Sequence variants of a minibinder modelled against a GIY-YIG nuclease family protein

The target was a GIY-YIG nuclease family protein from Fibrobacter, and the binder was a helical minibinder of 89 residues. The GIY-YIG fold is best known as the catalytic domain of certain DNA-cleaving enzymes. Every structure and every binding effect described here was computed, by modelling the interfaces and scoring them; nothing was measured.

Target sequence: MPHFVYMLRCAGNRIYTGYAVDVEARFEQHKSGKGAKFTKAFPPECILRKFELESHGMALRLEARIKKLPRPQKELLASGDAELAKKLLEELADN

Starting design: MKYKKLIKKLLKNKKFKKILKKKFKKIKKDYPTVDFDDAYSSIFAEALKIDRKLSDALNKAYEQLIKEENLKPSDDSYKKFLEELYKEL

Predicted complex (target, then binder):
Amino acid sequence: MPHFVYMLRCAGNRIYTGYAVDVEARFEQHKSGKGAKFTKAFPPECILRKFELESHGMALRLEARIKKLPRPQKELLASGDAELAKKLLEELADN
Amino acid sequence: MKYKKLIKKLLKNKKFKKILKKKFKKIKKDYPTVDFDDAYSSIFAEALKIDRKLSDALNKAYEQLIKEENLKPSDDSYKKFLEELYKEL
């Protein structure tokens, strides 16, 4: 079973980070107003990035780590930056 | 059920139990419009701040519940797990 962390562009140029086994289905839930309090307040516009992790626990750890990032790093990561992504994944592997 | 034993073991951590009480106060305030996926992730993040062993144990209890109930990760299964946590709180 796949484990994804995903990043969404939301209204007001906001970024939402979440976990799902099916990102597209979860995105549709957010769009229909059945998602998180954040995405009800700031409706999602598109999926910016997905990360596939080998386990539920690793995905949850990555999600927590991304949520702590300062806004400029969230934007960089969401834009597809490989070096920041590699750094974060290596931190999870070491801990 | 094995997952209930795992939940009881988790709740022996007094710091985590205190955090859970605060989280459930907010969840009850937002009910029934709670996103349980997001609520579980938030609780996991708080457990991780305490230590990795606690966050691993939390997720092990959740994974045991979905295994015993023949469920998948979903808003419904997160809701069920949080309800079981609350019962033991």

The starting design sat on the target mainly through its third and fourth helices. In the loop before helix 3, binder Asp35 formed a salt bridge with target Arg26 and a hydrogen bond to the backbone of target Ala36. Along helix 3, Asp38 met target Tyr16 and Lys67, Ser41 hydrogen-bonded to target Glu63, and Phe44 packed against target Leu60 and Arg61. On helix 4, Arg52 reached the backbone of target Asn95, while Asn59 and Tyr62 met target His56. Pro73, in a loop, lay against target Met1 and Val21, and Tyr78 on helix 5 also touched His56. Each variant below was compared with the running best, which at first was this design.

The first variant carried F44Y, in the middle of helix 3. It was a poorer predicted binder, and the starting design was retained. Phe44 had packed on target Leu60 and Arg61, whereas the position of Tyr44 was too uncertain to read. The added hydroxyl may have suited the greasy side of this contact poorly.

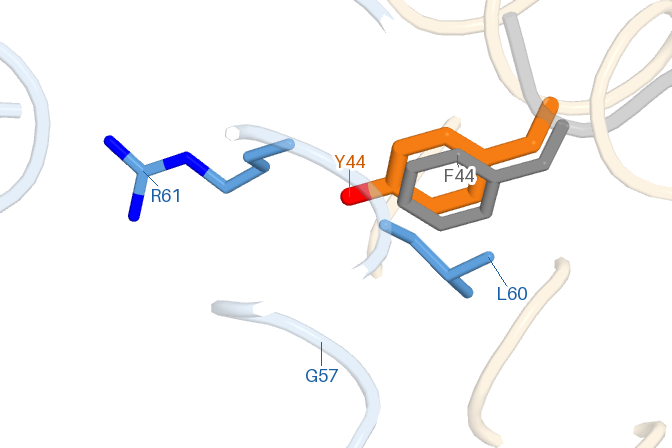
Close-up of F44Y, with the old side chain in gray, the new one in orange and target residues Gly57, Leu60 and Arg61 in blue. The close-ups each come from a single predicted structure, whose polar contacts are dashed; the text goes by what most predictions agree on, which may be fewer bonds.

Next came D30G, on helix 2. This variant fell behind in the prediction and was not carried forward. Asp30 had made only marginal contact with target Lys37, and glycine has no side chain with which to replace it. Losing a negative charge near a lysine may have contributed, but the model of Gly30 was not reliable enough to show more.

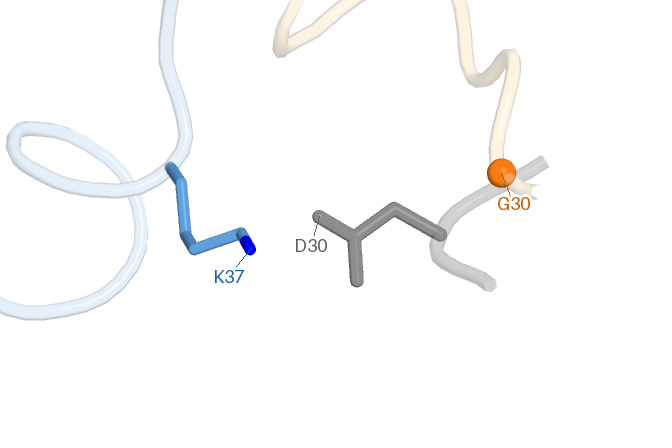
Close-up of D30G near target residue Lys37.

Two substitutions were then combined, D38E on helix 3 and Y62F on helix 4. Together they were predicted to strengthen binding by a large margin, and the pair became the running best. Glu38 kept the hydrogen bond to target Tyr16 and the salt bridge with target Lys67, and added packing on Tyr16, although it also lay near the like-charged target Glu63. Phe62 still packed on target His56, as Tyr62 had. The longer acid may have helped by reaching further, but the two changes were not separated.

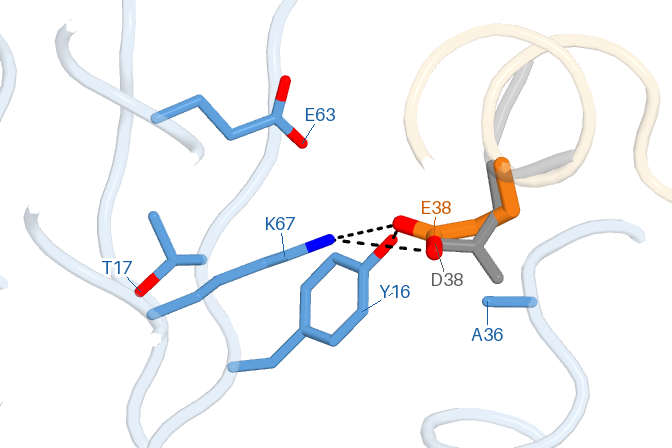
Close-up of D38E with target residues Tyr16, Thr17, Ala36, Glu63 and Lys67.

A further double variant joined N59D on helix 4 to P73Y in the loop before helix 5. Predicted binding was essentially unchanged, so the running best stood. Asp59 held the contact with target His56 and gained a hydrogen bond to the backbone of target Gly57. Tyr73 exchanged proline's contact with target Tyr19 for new ones with His3 and His56, keeping Met1 and Val21. These apparent gains did not translate into a predicted advantage, and the contacts do not say why.

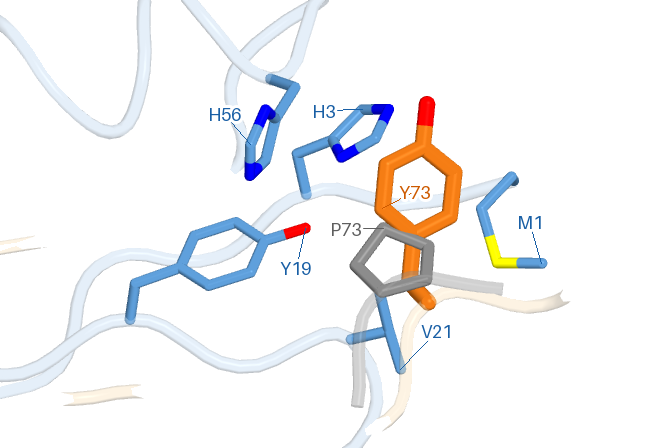
Close-up of P73Y with target residues Met1, His3, Tyr19, Val21 and His56.

P73Y was also paired with D37H, at the start of helix 3. This combination came out ahead in the prediction and became the running best. Asp37 had formed a salt bridge with target Arg26; His37 gave that up and packed on target Tyr19 instead. Tyr73 again covered target Met1, His3, Val21 and His56, and binder Tyr40 now touched His56 as well. The extra aromatic contact may have outweighed the lost charge pair, though neither substitution was tested alone.

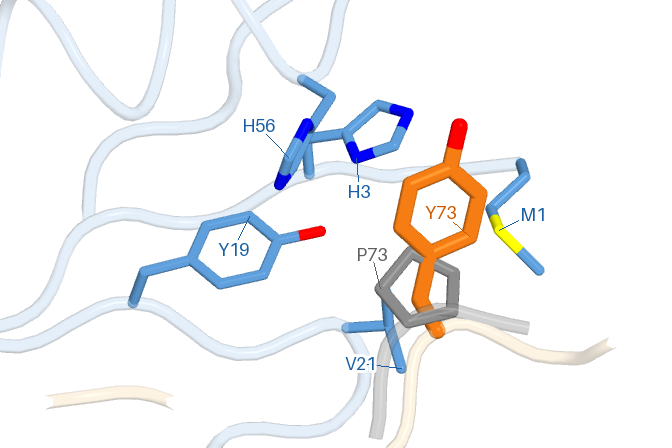
Close-up of P73Y, from the variant that also carried D37H, with target residues Met1, His3, Tyr19, Val21 and His56.

The following variant combined D35R in the loop with R52T on helix 4. It was predicted to destabilize the complex severely, and neither change was kept. Asp35 had paired with target Arg26, a partner that an arginine would be expected to repel; Arg35 instead contacted target Gly35. Thr52, shorter and uncharged, lost the hydrogen bond to the backbone of target Asn95. Either loss could have mattered.

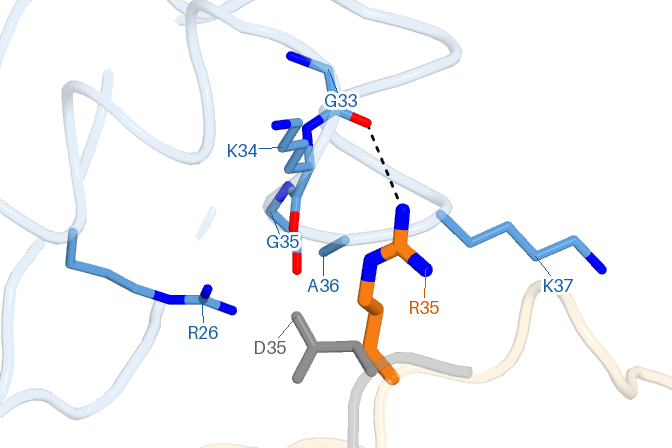
Close-up of D35R with target residues Arg26, Gly33, Lys34, Gly35, Ala36 and Lys37.

E38L and N59S were introduced together, on helices 3 and 4. The result was a far poorer predicted binder, and the running best was unchanged. Glu38 had bonded to target Tyr16 and Lys67, and leucine can form neither a salt bridge nor a side-chain hydrogen bond. Asn59 had hydrogen-bonded to target His56. Neither new side chain was placed with confidence, so their shares of the loss remain open.

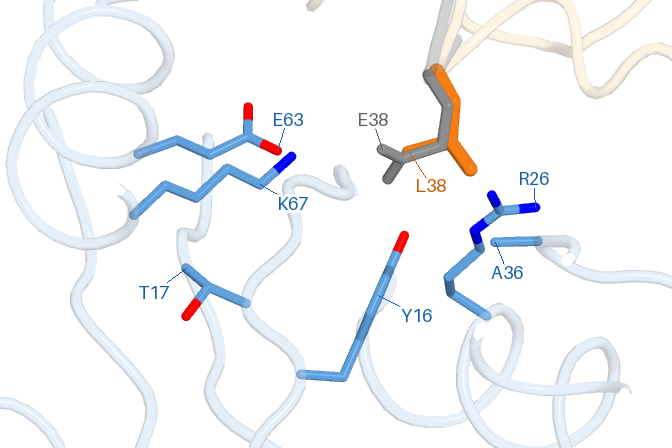
Close-up of E38L with target residues Tyr16, Thr17, Arg26, Ala36, Glu63 and Lys67.

Another pair placed E63F on helix 4 and Y78W on helix 5. It lagged far behind in the prediction and was set aside. Binder Glu63 had packed on target His56, and Tyr78 had hydrogen-bonded to the same histidine. Both replacements were bulky aromatics that may have crowded this spot, but neither could be located reliably in the model.

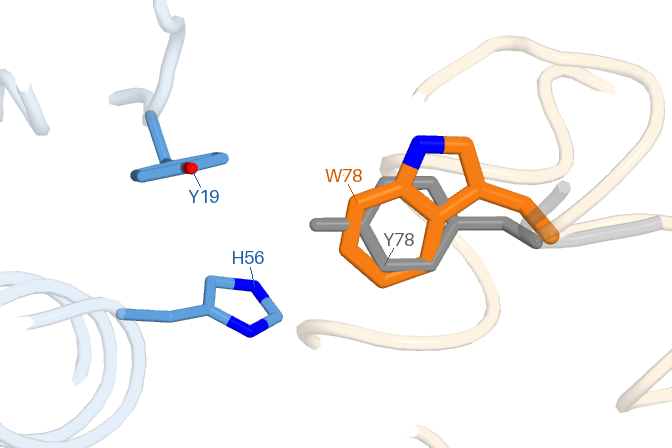
Close-up of Y78W with target residues Tyr19 and His56.

S42A changed a helix 3 residue that had no steady contact with the target. The variant was a better predicted binder and became the running best. Ala42 touched nothing on the target either. The one recorded gain was elsewhere, a salt bridge between binder Glu38 and target Arg26, and how the substitution led to it is not evident from the contacts.

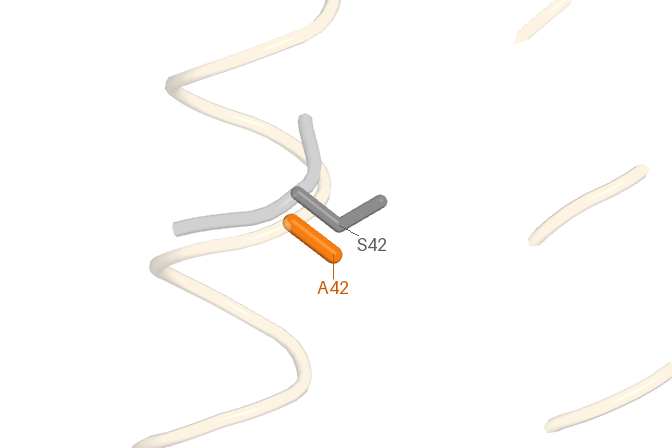
Close-up of S42A, where no target residue is close enough to be drawn.

D35L in the loop was next combined with F44Y on helix 3. Binding was predicted to weaken greatly, and the variant was dropped. Leu35 still packed on target Gly35 and Ala36 but, being uncharged, lost the salt bridge with Arg26 and the hydrogen bond to the backbone of Ala36. Tyr44 kept the contacts of Phe44 with target Leu60 and Arg61. The missing charge is a likely contributor, though F44Y came with it.

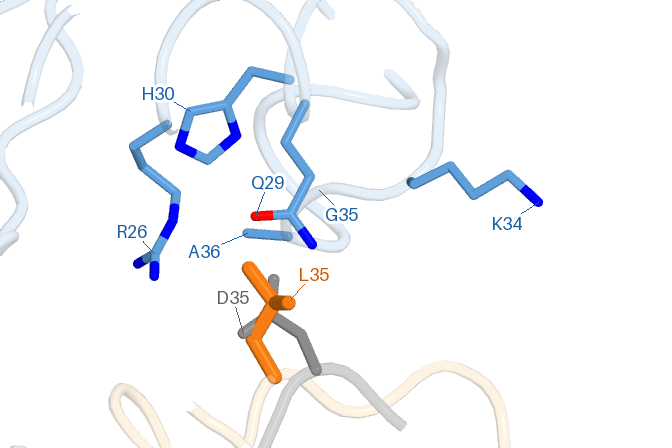
Close-up of D35L with target residues Arg26, Gln29, His30, Lys34, Gly35 and Ala36.

N59D was then made alone on helix 4. It was predicted to bind about as well as the running best, which was kept. Asn59 and Asp59 both hydrogen-bonded to target His56, and binder Glu63 gained packing on that histidine. The position seemed to accept either polar side chain, which are similar in size.

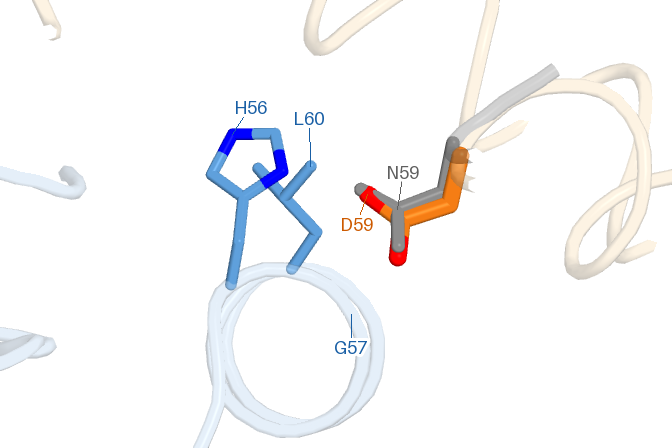
Close-up of N59D with target residues His56, Gly57 and Leu60.

With A45N, a larger polar side chain entered helix 3. The substitution was predicted to weaken binding and was not adopted. Ala45 had only grazed target Ala64; Asn45 did little more, adding a marginal approach to Lys68, while binder Glu38 lost its packing on target Tyr16. The extra bulk may have disturbed the fit of the helix without earning a firm contact.

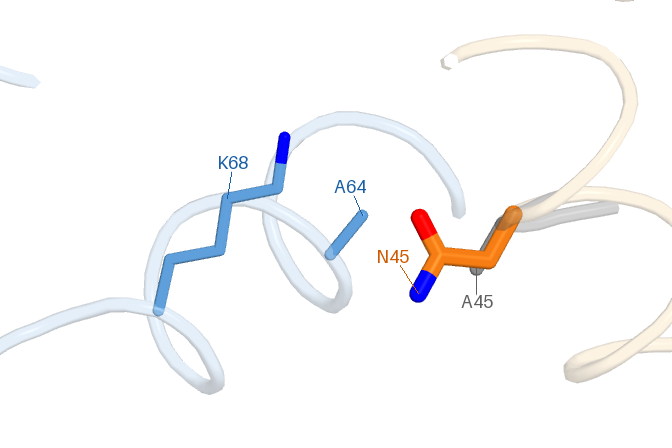
Close-up of A45N with target residues Ala64 and Lys68.

E38M and S41Y were made together on helix 3. They were predicted to destabilize the complex by a wide margin, leaving the running best in place. Met38 retained only packing on target Ala36, losing the hydrogen bond to Tyr16 and the salt bridges with Arg26 and Lys67. Tyr41 replaced serine's hydrogen bond to target Glu63 with packing on Glu63 and Lys67. Loss of the acid offers a plausible reason, but S41Y cannot be excluded.

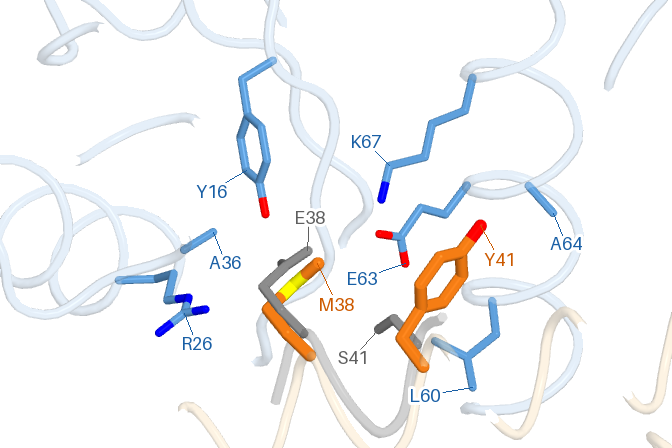
Close-up of E38M and S41Y with target residues Tyr16, Arg26, Ala36, Leu60, Glu63, Ala64 and Lys67.

D35E lengthened the loop acid while preserving its charge. The variant came out behind in the prediction and was discarded. Glu35 kept the salt bridge with target Arg26 but lost the packing on Gly35 and Ala36 and the hydrogen bond to the backbone of Ala36. Charge alone therefore appeared insufficient here; the shorter acid seemed to fit better.

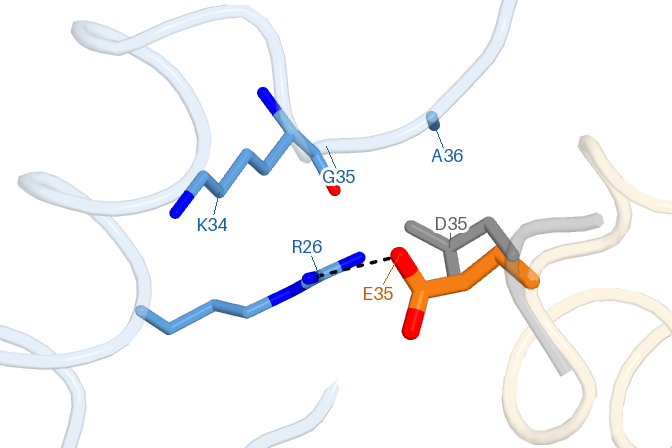
Close-up of D35E with target residues Arg26, Lys34, Gly35 and Ala36.

L48E, towards the end of helix 3, was paired with Y73F in the loop. This was a much poorer predicted binder, and the running best persisted. Glu48 gained a salt bridge with target Arg61 while still packing on it, and Phe73 kept all of tyrosine's contacts and added Tyr19. Binder Asp35, however, lost its hydrogen bond to the backbone of target Ala36. The local gains plainly do not account for the outcome.

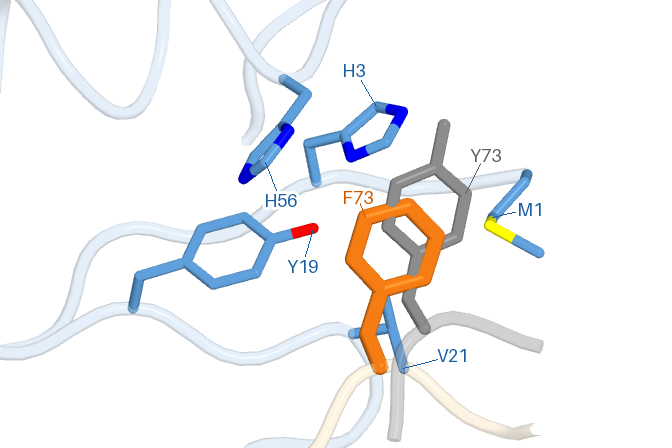
Close-up of Y73F, from the variant that also carried L48E, with target residues Met1, His3, Tyr19, Val21 and His56.

S41A and A45I altered two neighbouring positions on the same face of helix 3. Predicted binding fell sharply, and both were rejected. Ala41 could not replace serine's hydrogen bond to target Glu63, and Ile45 made only marginal contact with target Ala64 and Lys67. Binder Leu48 also lost its packing on target Arg61. The lost polar contact may have mattered, as may the added bulk.

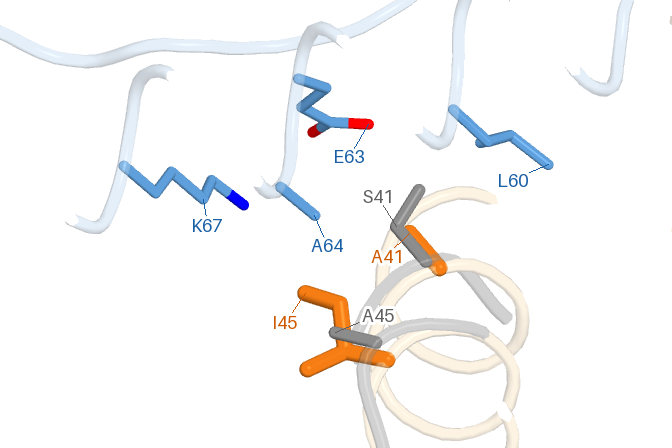
Close-up of S41A and A45I with target residues Leu60, Glu63, Ala64 and Lys67.

Y73F was also tested by itself. It was predicted to weaken binding, so Tyr73 stayed. Both side chains packed on target Met1, His3, Val21 and His56, and the only chemical difference was the tyrosine hydroxyl. That group may have been useful at this position, although no recorded contact shows how.

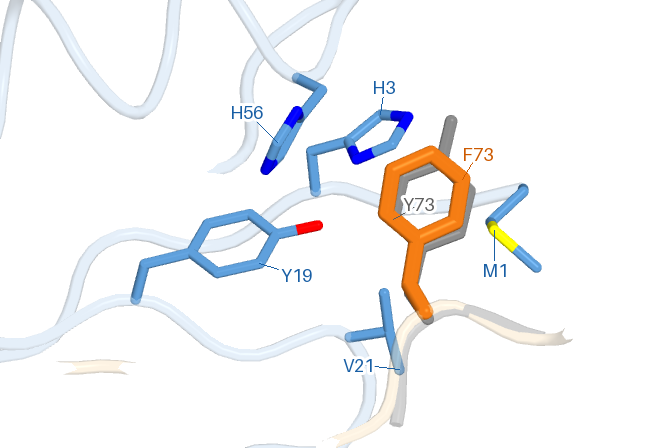
Close-up of Y73F as a single substitution, with target residues Met1, His3, Tyr19, Val21 and His56.

D35W in the loop was combined with E63D on helix 4. The pair trailed far behind in the prediction and went no further. Trp35 spread over target Arg26, Gln29, His30, Lys34 and Gly35, a wider contact than that of Asp35, but it had no charge to pair with Arg26. Binder Glu38 also lost its salt bridges with target Arg26 and Lys67. Asp63 still only grazed target His56.

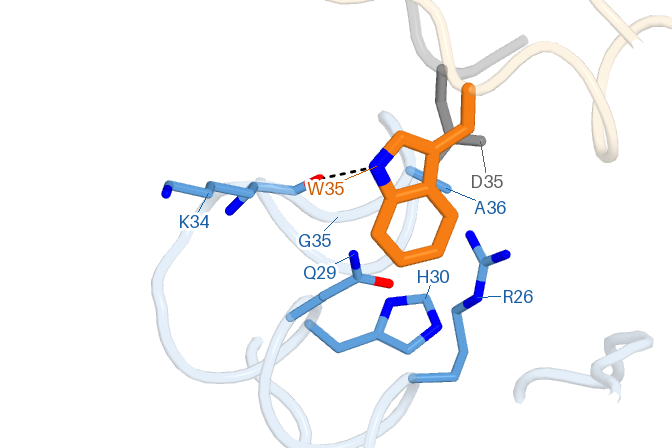
Close-up of D35W with target residues Arg26, Gln29, His30, Lys34, Gly35 and Ala36.

R52H was likewise joined to E63D, both on helix 4. It was predicted to bind far more weakly, and the running best was left as it was. Arg52 had packed on target Arg61 despite the like charge and hydrogen-bonded to the backbone of target Asn95; the shorter His52 held no steady contact. Asp63 gained a hydrogen bond to target His56, which evidently did not compensate.

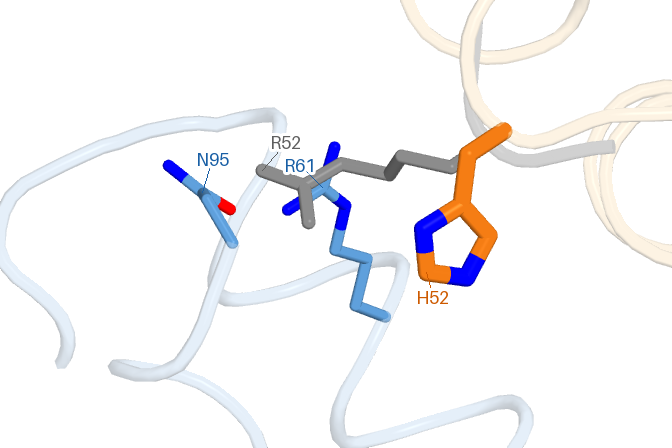
Close-up of R52H with target residues Arg61 and Asn95.

The best design overall was therefore the one established by S42A. It differed from the starting design by D37H, D38E, S42A, Y62F and P73Y, and was predicted to bind far better.

Best design: MKYKKLIKKLLKNKKFKKILKKKFKKIKKDYPTVDFHEAYSAIFAEALKIDRKLSDALNKAFEQLIKEENLKYSDDSYKKFLEELYKEL

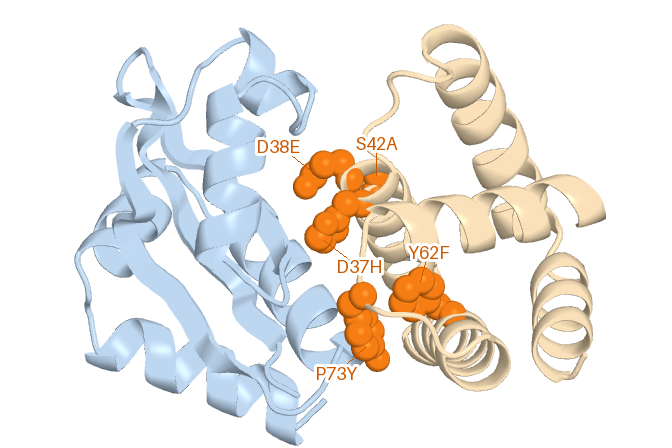
The whole final complex, with the target in pale blue, the binder in pale orange and the side chains that differ from the starting design as orange spheres.

Taken together, the predictions favoured a binder that presents acids to the target's basic patch. Position 35 wanted aspartate: glutamate alone was worse, and arginine, leucine and tryptophan were far worse, each alongside another change. Position 38 appeared to want glutamate, near target Arg26, Lys67 and Tyr16; leucine and methionine fared badly there, again in pairs. Aspartate at position 30, near target Lys37, was preferred to glycine.

Around target Leu60 and Arg61, phenylalanine was favoured at position 44, and leucine at 48 and arginine at 52 were probably worth keeping, although the last two were tested only in combinations. Small residues suited the rest of helix 3: alanine at 42 and 45, and, less certainly, serine at 41.

Near target Met1, His3, Val21 and His56, tyrosine at position 73 was favoured over phenylalanine. Position 59 tolerated asparagine or aspartate, while the benefits of His37 and Phe62 were never isolated. Tyr78 was best left alone, with similar doubt. The predictions advised against removing or reversing the acids facing Arg26, adding bulk at position 45, and trusting a new contact by itself, since several variants gained contacts and still fell behind.